How does a small protein grip a surface where exposed backbone, hydrophobic side chains and charges of both signs lie side by side? That is the problem posed by this site on a DUF35 domain-containing protein. Its strands and loops offer many contacts, but every polar group a binder covers gives up water and needs a new partner.

Target sequence: MSSPLEYLNADGADEADFEQPMRELFAYRDGDHWRDGIVTGVKRGSDGRAHVQFDGRMWVTTDDIRESTHYIAVLLNPDSTVYAEVITGYHDGAPAELIRDIDLVDGGTNVGTEWRPLDEQAVGTRVRYRYTGTAELEAAEA

Starting minibinder, 84 residues: LRVIVEEHKNNLILHIYWPSGAVVIQDVNLDDYGREDDEIIDIYIWKDKEGKGDGGHPADYYLVVSFKDGKKVFIPLIKPDDLR

Predicted starting complex, target first:
Amino acid sequence: MSSPLEYLNADGADEADFEQPMRELFAYRDGDHWRDGIVTGVKRGSDGRAHVQFDGRMWVTTDDIRESTHYIAVLLNPDSTVYAEVITGYHDGAPAELIRDIDLVDGGTNVGTEWRPLDEQAVGTRVRYRYTGTAELEAAEA
Amino acid sequence: LRVIVEEHKNNLILHIYWPSGAVVIQDVNLDDYGREDDEIIDIYIWKDKEGKGDGGHPADYYLVVSFKDGKKVFIPLIKPDDLR
Repeated sequence: MSSPLEYLNADGADEADFEQPMRELFAYRDGDHWRDGIVTGVKRGSDGRAHVQFDGRMWVTTDDIRESTHYIAVLLNPDSTVYAEVITGYHDGAPAELIRDIDLVDGGTNVGTEWRPLDEQAVGTRVRYRYTGTAELEAAEA
Repeated sequence: LRVIVEEHKNNLILHIYWPSGAVVIQDVNLDDYGREDDEIIDIYIWKDKEGKGDGGHPADYYLVVSFKDGKKVFIPLIKPDDLR
């Protein structure tokens, strides 16, 4: 099965081609496991093949890369700055219609934060989500 | 305990971040609870101390899904091995 980044191995591949996957999400092989990671580097190796760095540390060749079943949800603050980027799952090829962050803190109080899609389609492997509210919820240890 | 809930109509994908650092992925189909077309209005984590407060089992945690009609569904959260 060919890698989604196999084009990086072409003789004519240049810096523009190497920039295309930067900061995008893929699955890469780490020993016996596939892991999701964000591309943080691309270089031509002495073997003539592209080597791709994930999460600032793991270098692999394109044979060890495949499309992720996940995407990067970009959770925006109310002022539209980036609050967080979260790797999250597709279902039936679609991103989540709503993301909630539910934190059960000591003492049994839930803190819930809600985000809804800002974009209808992904840009690369990123989907932006607008902030729609935060609430303290009580019921965690009744 | 933190849960990221990704809503896909009647399907929920749960990313459960346990205090141990373990992450559990749990797929939930609300159709299995008879809630095919209902609008969700709130989701929260509930810890059941009354049912499991003895030394035989760790406390059970549930994701509670509240719907517009006032009904709720209690979904048991899958525990990592070190909490079982």

All structures and outcomes here come from computation, with no assay behind them. Each variant is built on and compared with the reference, the best design so far. Mutations always belong to the binder, and the residues it touches belong to the target.

Binder V3, in the first strand, pairs its backbone with target I102, while Y61, in the fifth, rests on target L104. Does V3L+Y61L strengthen binding?

Prediction: No, binding stays about the same. L3 adds side-chain contact with I102, but L61 only grazes L104, so a gain and a loss may cancel.

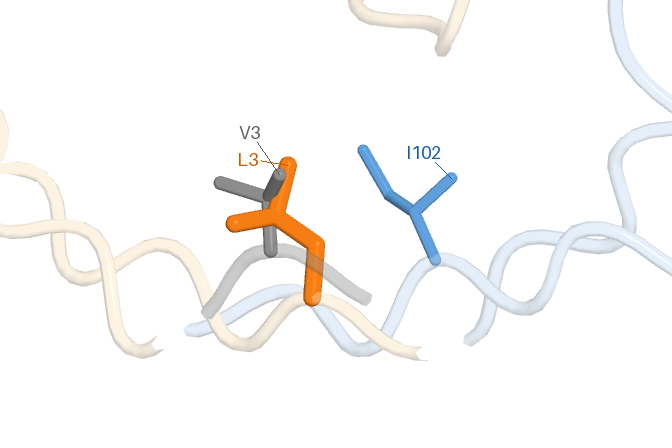
V3L beside target I102, with the old side chain gray, the new one orange and the target blue. In every panel, a dashed line is a polar contact in that particular model; the discussion ignores those that don't recur across predictions.

In the first strand, E7 pairs with the backbone of target E97 and L98, leans on L98 and forms a salt bridge with R100. K47, in the fourth, skims target A140. What is the outcome of E7R+K47R?

Prediction: No meaningful shift. R7 loses the salt bridge but keeps the other contacts, and R47 only brushes the target's tail.

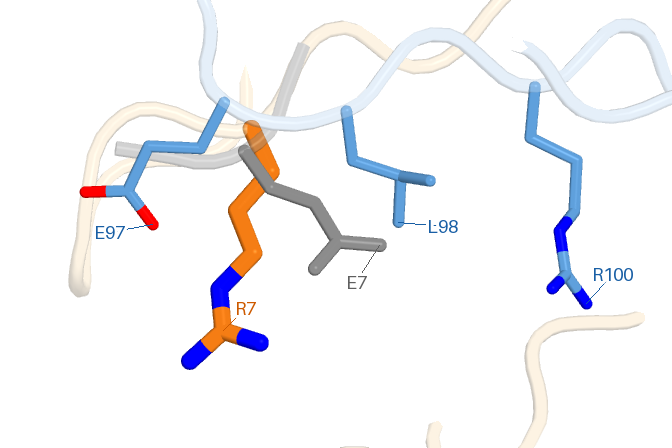
E7R with target E97, L98 and R100.

V5, in the first strand, pairs with the backbone of target R100. I45, in the fourth, lies against target I102 and L104, its backbone bonded to N110. True or false: with V5W+I45L, the binder binds less well than the reference?

Prediction: True, far less well. The variant cannot be placed reliably on the target, so its contacts are unknown. A bulky tryptophan might disrupt strand pairing, or leucine might fit poorly, but neither is tested alone.

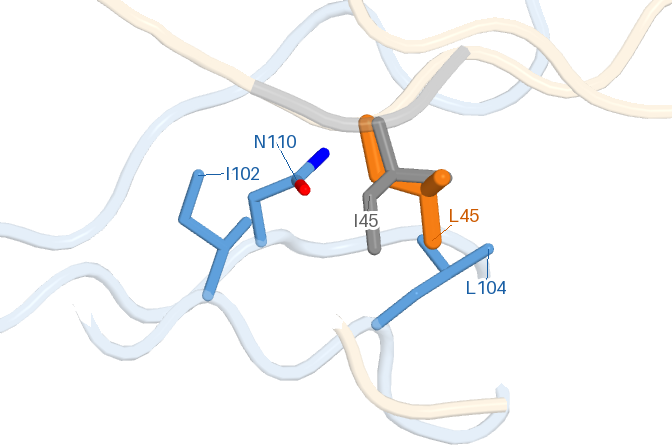
I45L laid onto the reference's pose, with target I102, L104 and N110.

Loop residue I40 hardly reaches target R100, and W46, in the fourth strand, rests on target A140. Following I40E+W46L, how does the binder compare with the reference?

Prediction: It binds comparably. E40 only grazes target R116, and L46 still meets A140, suggesting that this contact does not require a large ring.

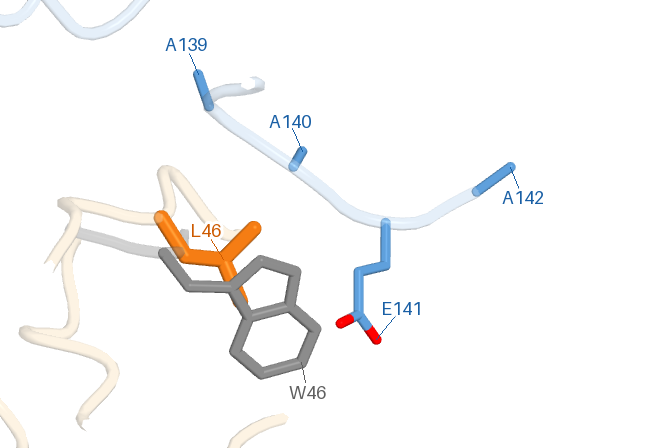
W46L beside target residues A139 to A142.

V3 meets target I102 through its backbone, and H8, late in the same strand, sits against target H91 and A96. Is V3Q+H8F an upgrade?

Prediction: No, it is a sideways move. Q3 preserves the backbone pairing, which needs no particular side chain. F8 adds target Y90 and P95, a reminder that a wider footprint need not bring a benefit.

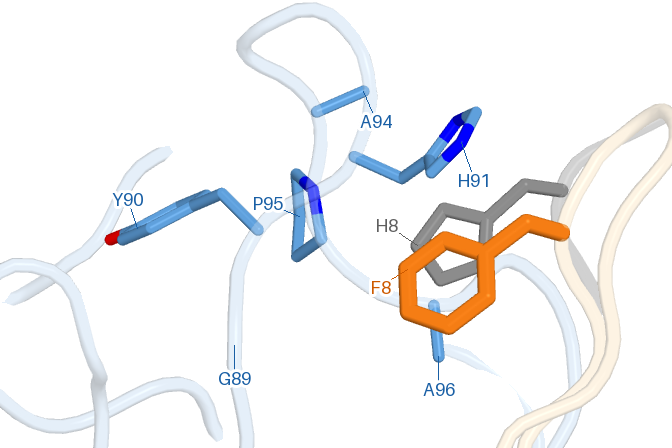
H8F among target Y90, H91, P95 and A96.

The reference still has E7 bridging to target R100 and W46 on target A140. Does E7R+W46Q strengthen binding?

Prediction: No, it stays about level. R7 keeps only its backbone bonds, and Q46 contacts target A142. Binder D42 picks up a salt bridge with R100, possibly making up for the lost one.

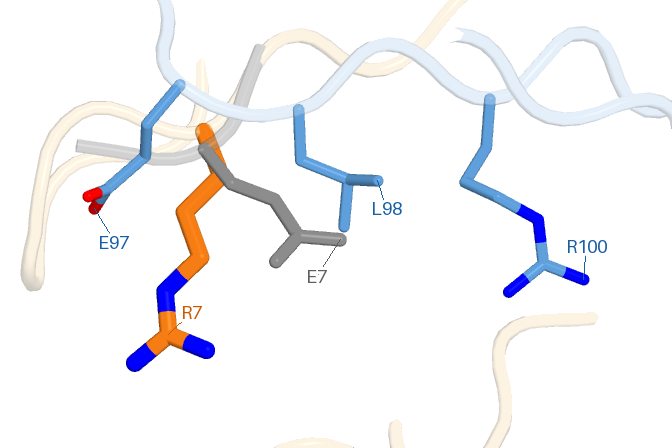
E7R near target E97, L98 and R100.

N11, in the second strand, both touches and hydrogen-bonds to target H91. What does N11S do to binding?

Prediction: Nothing meaningful. The shorter serine keeps the hydrogen bond and gives up the packing, which therefore seems dispensable.

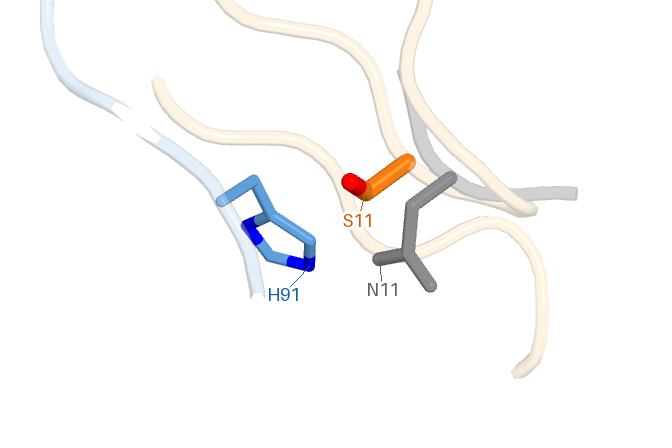
N11S beside target H91.

Y44, in the fourth strand, lies against target N110. True or false: Y44V leaves the binder weaker than the reference?

Prediction: False; it binds better now. V44 keeps N110 and adds target L137 and A139. Elsewhere, binder E6 gains target I99 and W46 leaves A140. Valine favors strands, and its compact shape probably suits this hydrophobic patch better than a long phenol. Y44V enters the reference.

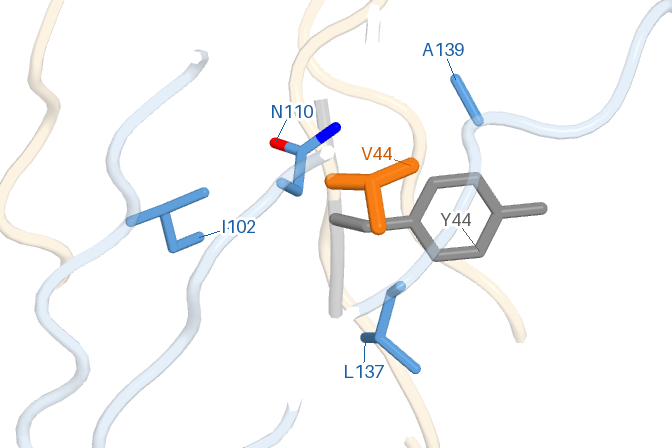
Y44V with target I102, N110, L137 and A139.

E7 pairs its charge with target R100, and N11 hydrogen-bonds to target H91. After E7K+N11Y, how does binding compare?

Prediction: It is comparable. K7 forms a salt bridge with target E97 instead, while Y11 touches H91 without the hydrogen bond. With both charges nearby, position 7 can apparently trade one partner for the other.

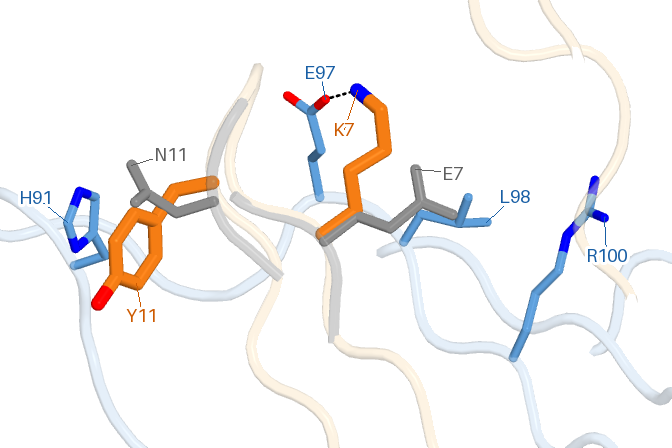
E7K+N11Y with target H91, E97, L98 and R100.

Besides bridging to R100, E7 leans on target L98, while I45 covers target I102 and L104. Is E7I+I45M an upgrade over the reference?

Prediction: No, it is a downgrade. I7 retains L98 but cannot form a salt bridge, and M45 keeps its neighbors while adding target D103. Target R100 gains a bridge to binder D42 but loses contact with I43. The missing charge at position 7 or methionine's flexibility could be responsible.

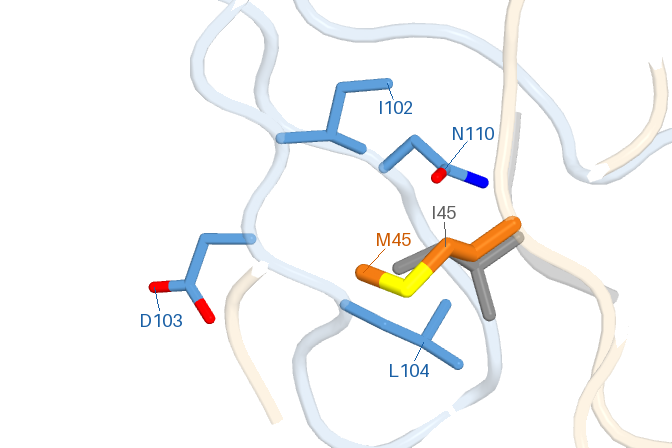
I45M against target I102, D103, L104 and N110.

E7 remains packed against target L98 and bridged to R100. Does E7R alone strengthen binding?

Prediction: No, binding gets weaker. The backbone bonds survive, but both side-chain contacts go, and no bridge to E97 replaces them as it does with lysine. That loss is the likely cost. In the earlier E7R variants, the companion mutations or the different reference may mask it.

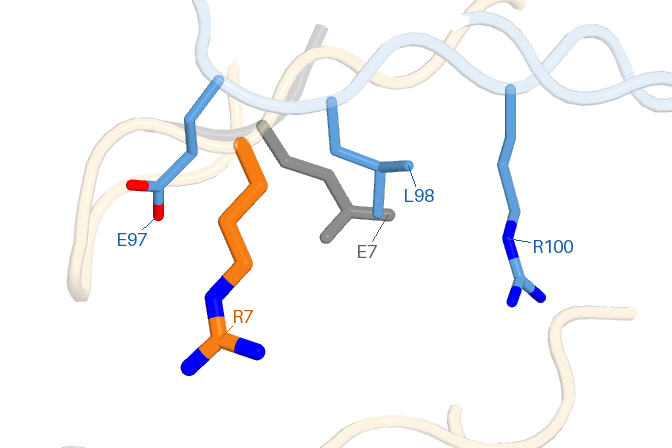
E7R alongside target E97, L98 and R100.

One step back along the strand, E6 hydrogen-bonds to target T88 and touches T88 and I99, while E7 still bridges to R100. What is the binding outcome of E6L+E7K?

Prediction: A large improvement. L6 nestles against target T88, A96 and I99, K7 bridges to E97, and binder H15 now supplies a hydrogen bond to T88. Replacing a charge with a hydrocarbon on this mostly nonpolar patch plausibly helps, though neither mutation is tested alone. Both are carried forward.

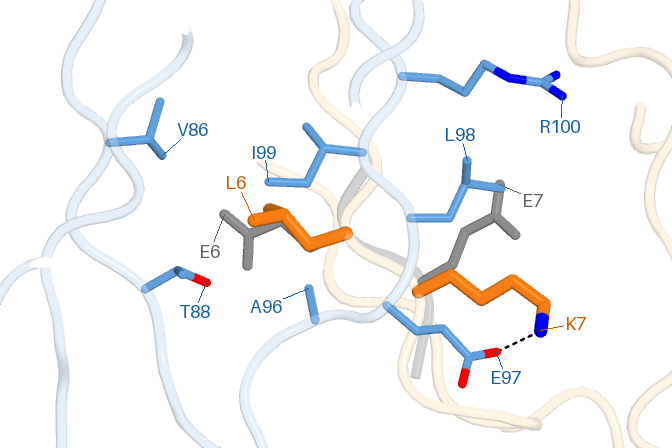
E6L+E7K with target T88, A96, E97, I99 and R100.

L6 now covers target T88, A96 and I99. H8 touches target Y90, H91, P95 and A96 and bonds to the backbone of G89 and A94. True or false: with L6E+H8Y, binding falls short of the reference?

Prediction: True, by a wide margin. E6 and Y8 both hydrogen-bond to T88, and binder H15 loses its hold there. Position 6 gives up A96 and I99, and position 8 gives up Y90 and A94. This fits a hydrophobic preference at position 6, although the tyrosine may share the blame.

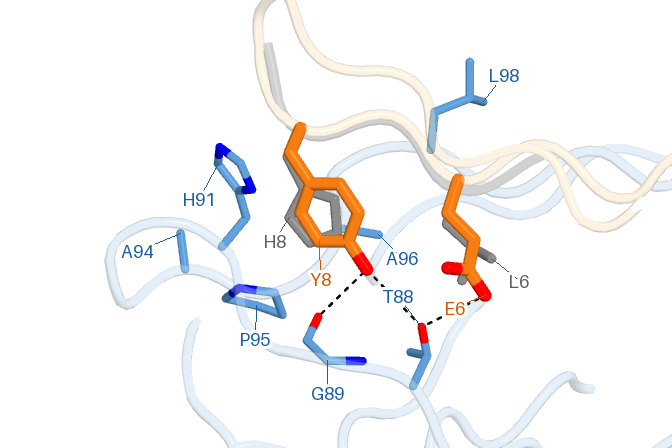
L6E+H8Y with target T88, G89, H91, A94, P95 and A96.

In the fourth strand, I43 contacts target R100 and I102, and V44 contacts target N110 and L137. Following I43D+V44L, how does the binder fare?

Prediction: It binds much like the reference. D43 adds a salt bridge with R100, and L44 reaches target A139. The cost of stripping water from the charges may offset these gains.

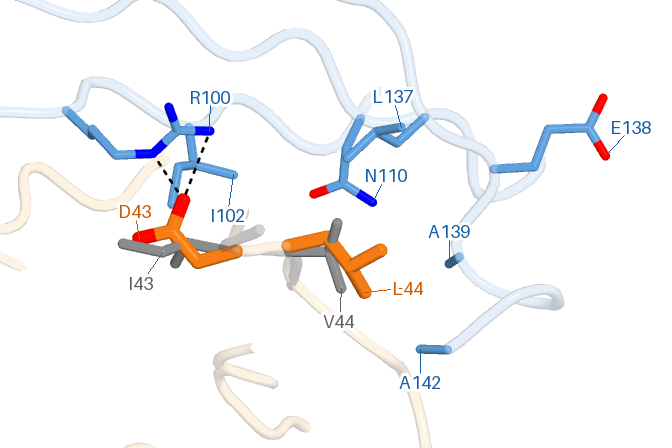
I43D+V44L with target R100, I102, N110, L137 and A139.

H8 bonds to the backbone of target G89 and A94, and N11 rests on target H91. Is H8F+N11H an upgrade?

Prediction: No, it is a step sideways. F8 loses those bonds but lies against target Y90, H91, A94, P95 and A96, while H11 stays on H91. Ring packing may substitute for the polar contacts.

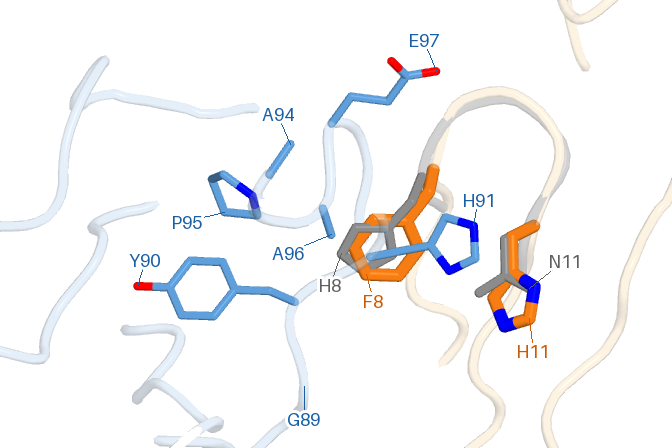
H8F+N11H with target G89, Y90, H91, A94, P95 and A96.

L6 sits on target T88, A96 and I99. In this reference, W46 touches target A139, A140 and A142 and bonds to the backbone of A140. Does L6F+W46F strengthen binding?

Prediction: Yes, it does. F6 keeps leucine's partners and extends to target V86, F46 contacts only E141, and binder N11 regains its hydrogen bond to H91. Fuller coverage of the hydrophobic patch is a plausible cause, but the credit belongs to the pair. This variant becomes the reference.

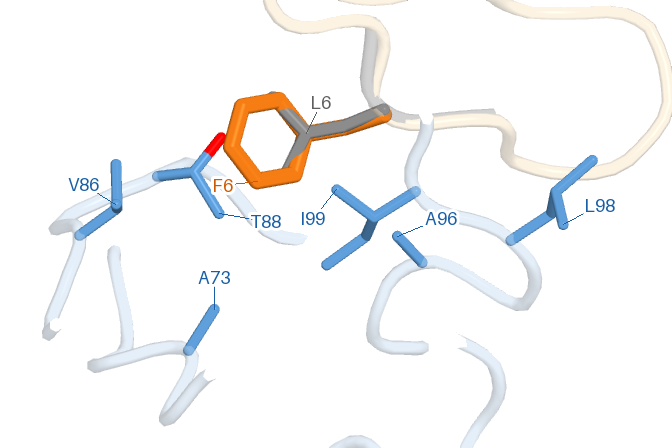
L6F among target A73, V86, T88, A96, L98 and I99.

F6 spans target V86, T88, A96 and I99, and I13, in the second strand, lies over target G89. What is the outcome of F6Y+I13L?

Prediction: A reduction in binding. Y6 loses V86, L13 merely brushes T88, and binder H15 no longer hydrogen-bonds to T88. The added hydroxyl may be unwelcome on this patch, or leucine's different branching may loosen the fit.

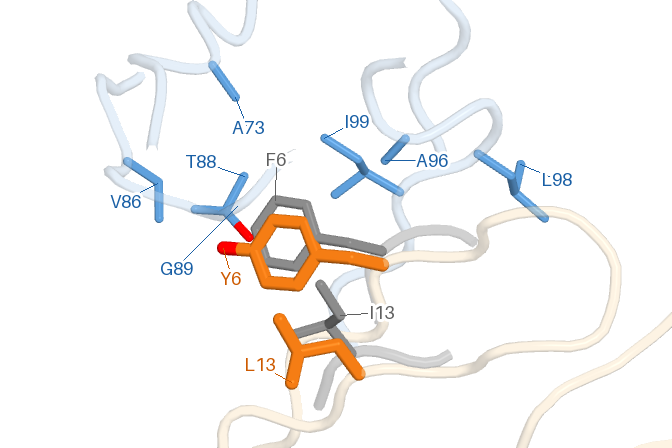
F6Y+I13L with target V86, T88, G89, A96 and I99.

V3 pairs with the backbone of target I102, and I41, in the fourth strand, has only a glancing contact with target R100. True or false: V3K+I41E binds less well than the reference?

Prediction: True, much less well. Yet K3 keeps the pairing and adds packing against I102, while E41 has no stable target partner. These contacts do not explain so large a drop.

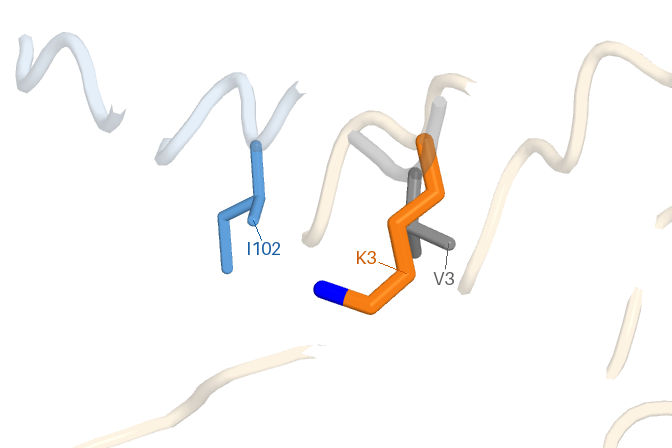
V3K beside target I102.

F46 rests on E141 in the target's tail. Following F46Y, how does the binder compare with the reference?

Prediction: It binds comparably, so F46 stays. Y46 touches target A140, E141 and A142 and bonds to the backbone of A142. Chain ends are often mobile, which may make such contacts worth little.

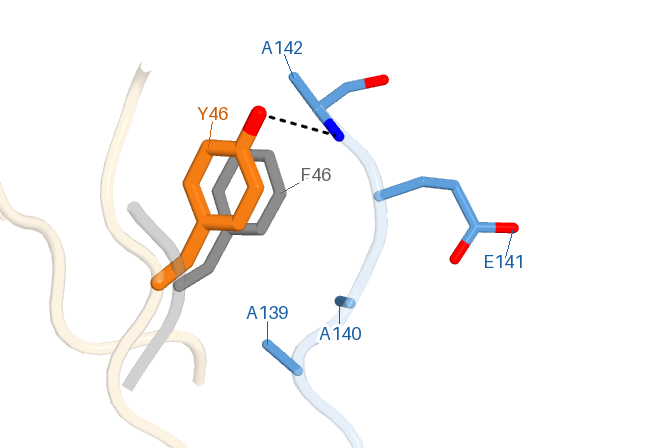
F46Y beside target residues A139 to A142.

The best design overall carries E6F+E7K+Y44V+W46F. It has a confidently modelled interface and is predicted to bind far better than the start.

Final sequence: LRVIVFKHKNNLILHIYWPSGAVVIQDVNLDDYGREDDEIIDIVIFKDKEGKGDGGHPADYYLVVSFKDGKKVFIPLIKPDDLR

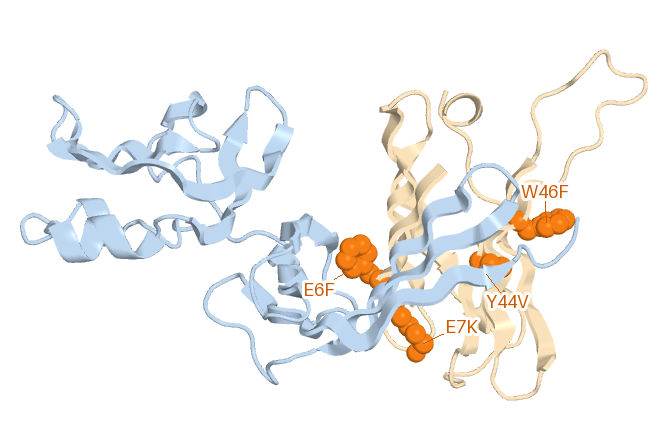
The final complex, with the target pale blue, the binder pale orange and side chains that differ from the start as orange spheres.

The predictions favor a binder whose first strand pairs, through positions 1, 3, 5 and 7, with the target backbone from E97 to L104. On that frame, position 6 does best with a hydrophobic side chain, leucine or phenylalanine, over target T88, A96 and I99, with binder H15 bonding to T88. Position 7 suits a charge that finds a partner: lysine with target E97 or glutamate with R100. In the fourth strand, they favor an aliphatic residue at 44 facing target L137, with I45 retained over I102 and L104. Positions 11 and 46 appear tolerant, and position 8 accepts histidine or phenylalanine.

The predictions argue against arginine at 7 and against the pairs V5W+I45L, E7I+I45M, L6E+H8Y, F6Y+I13L and V3K+I41E, where the blame cannot be divided. They reward a close chemical match to the target's hydrophobic strand surfaces more than extra contacts with its loops and tail.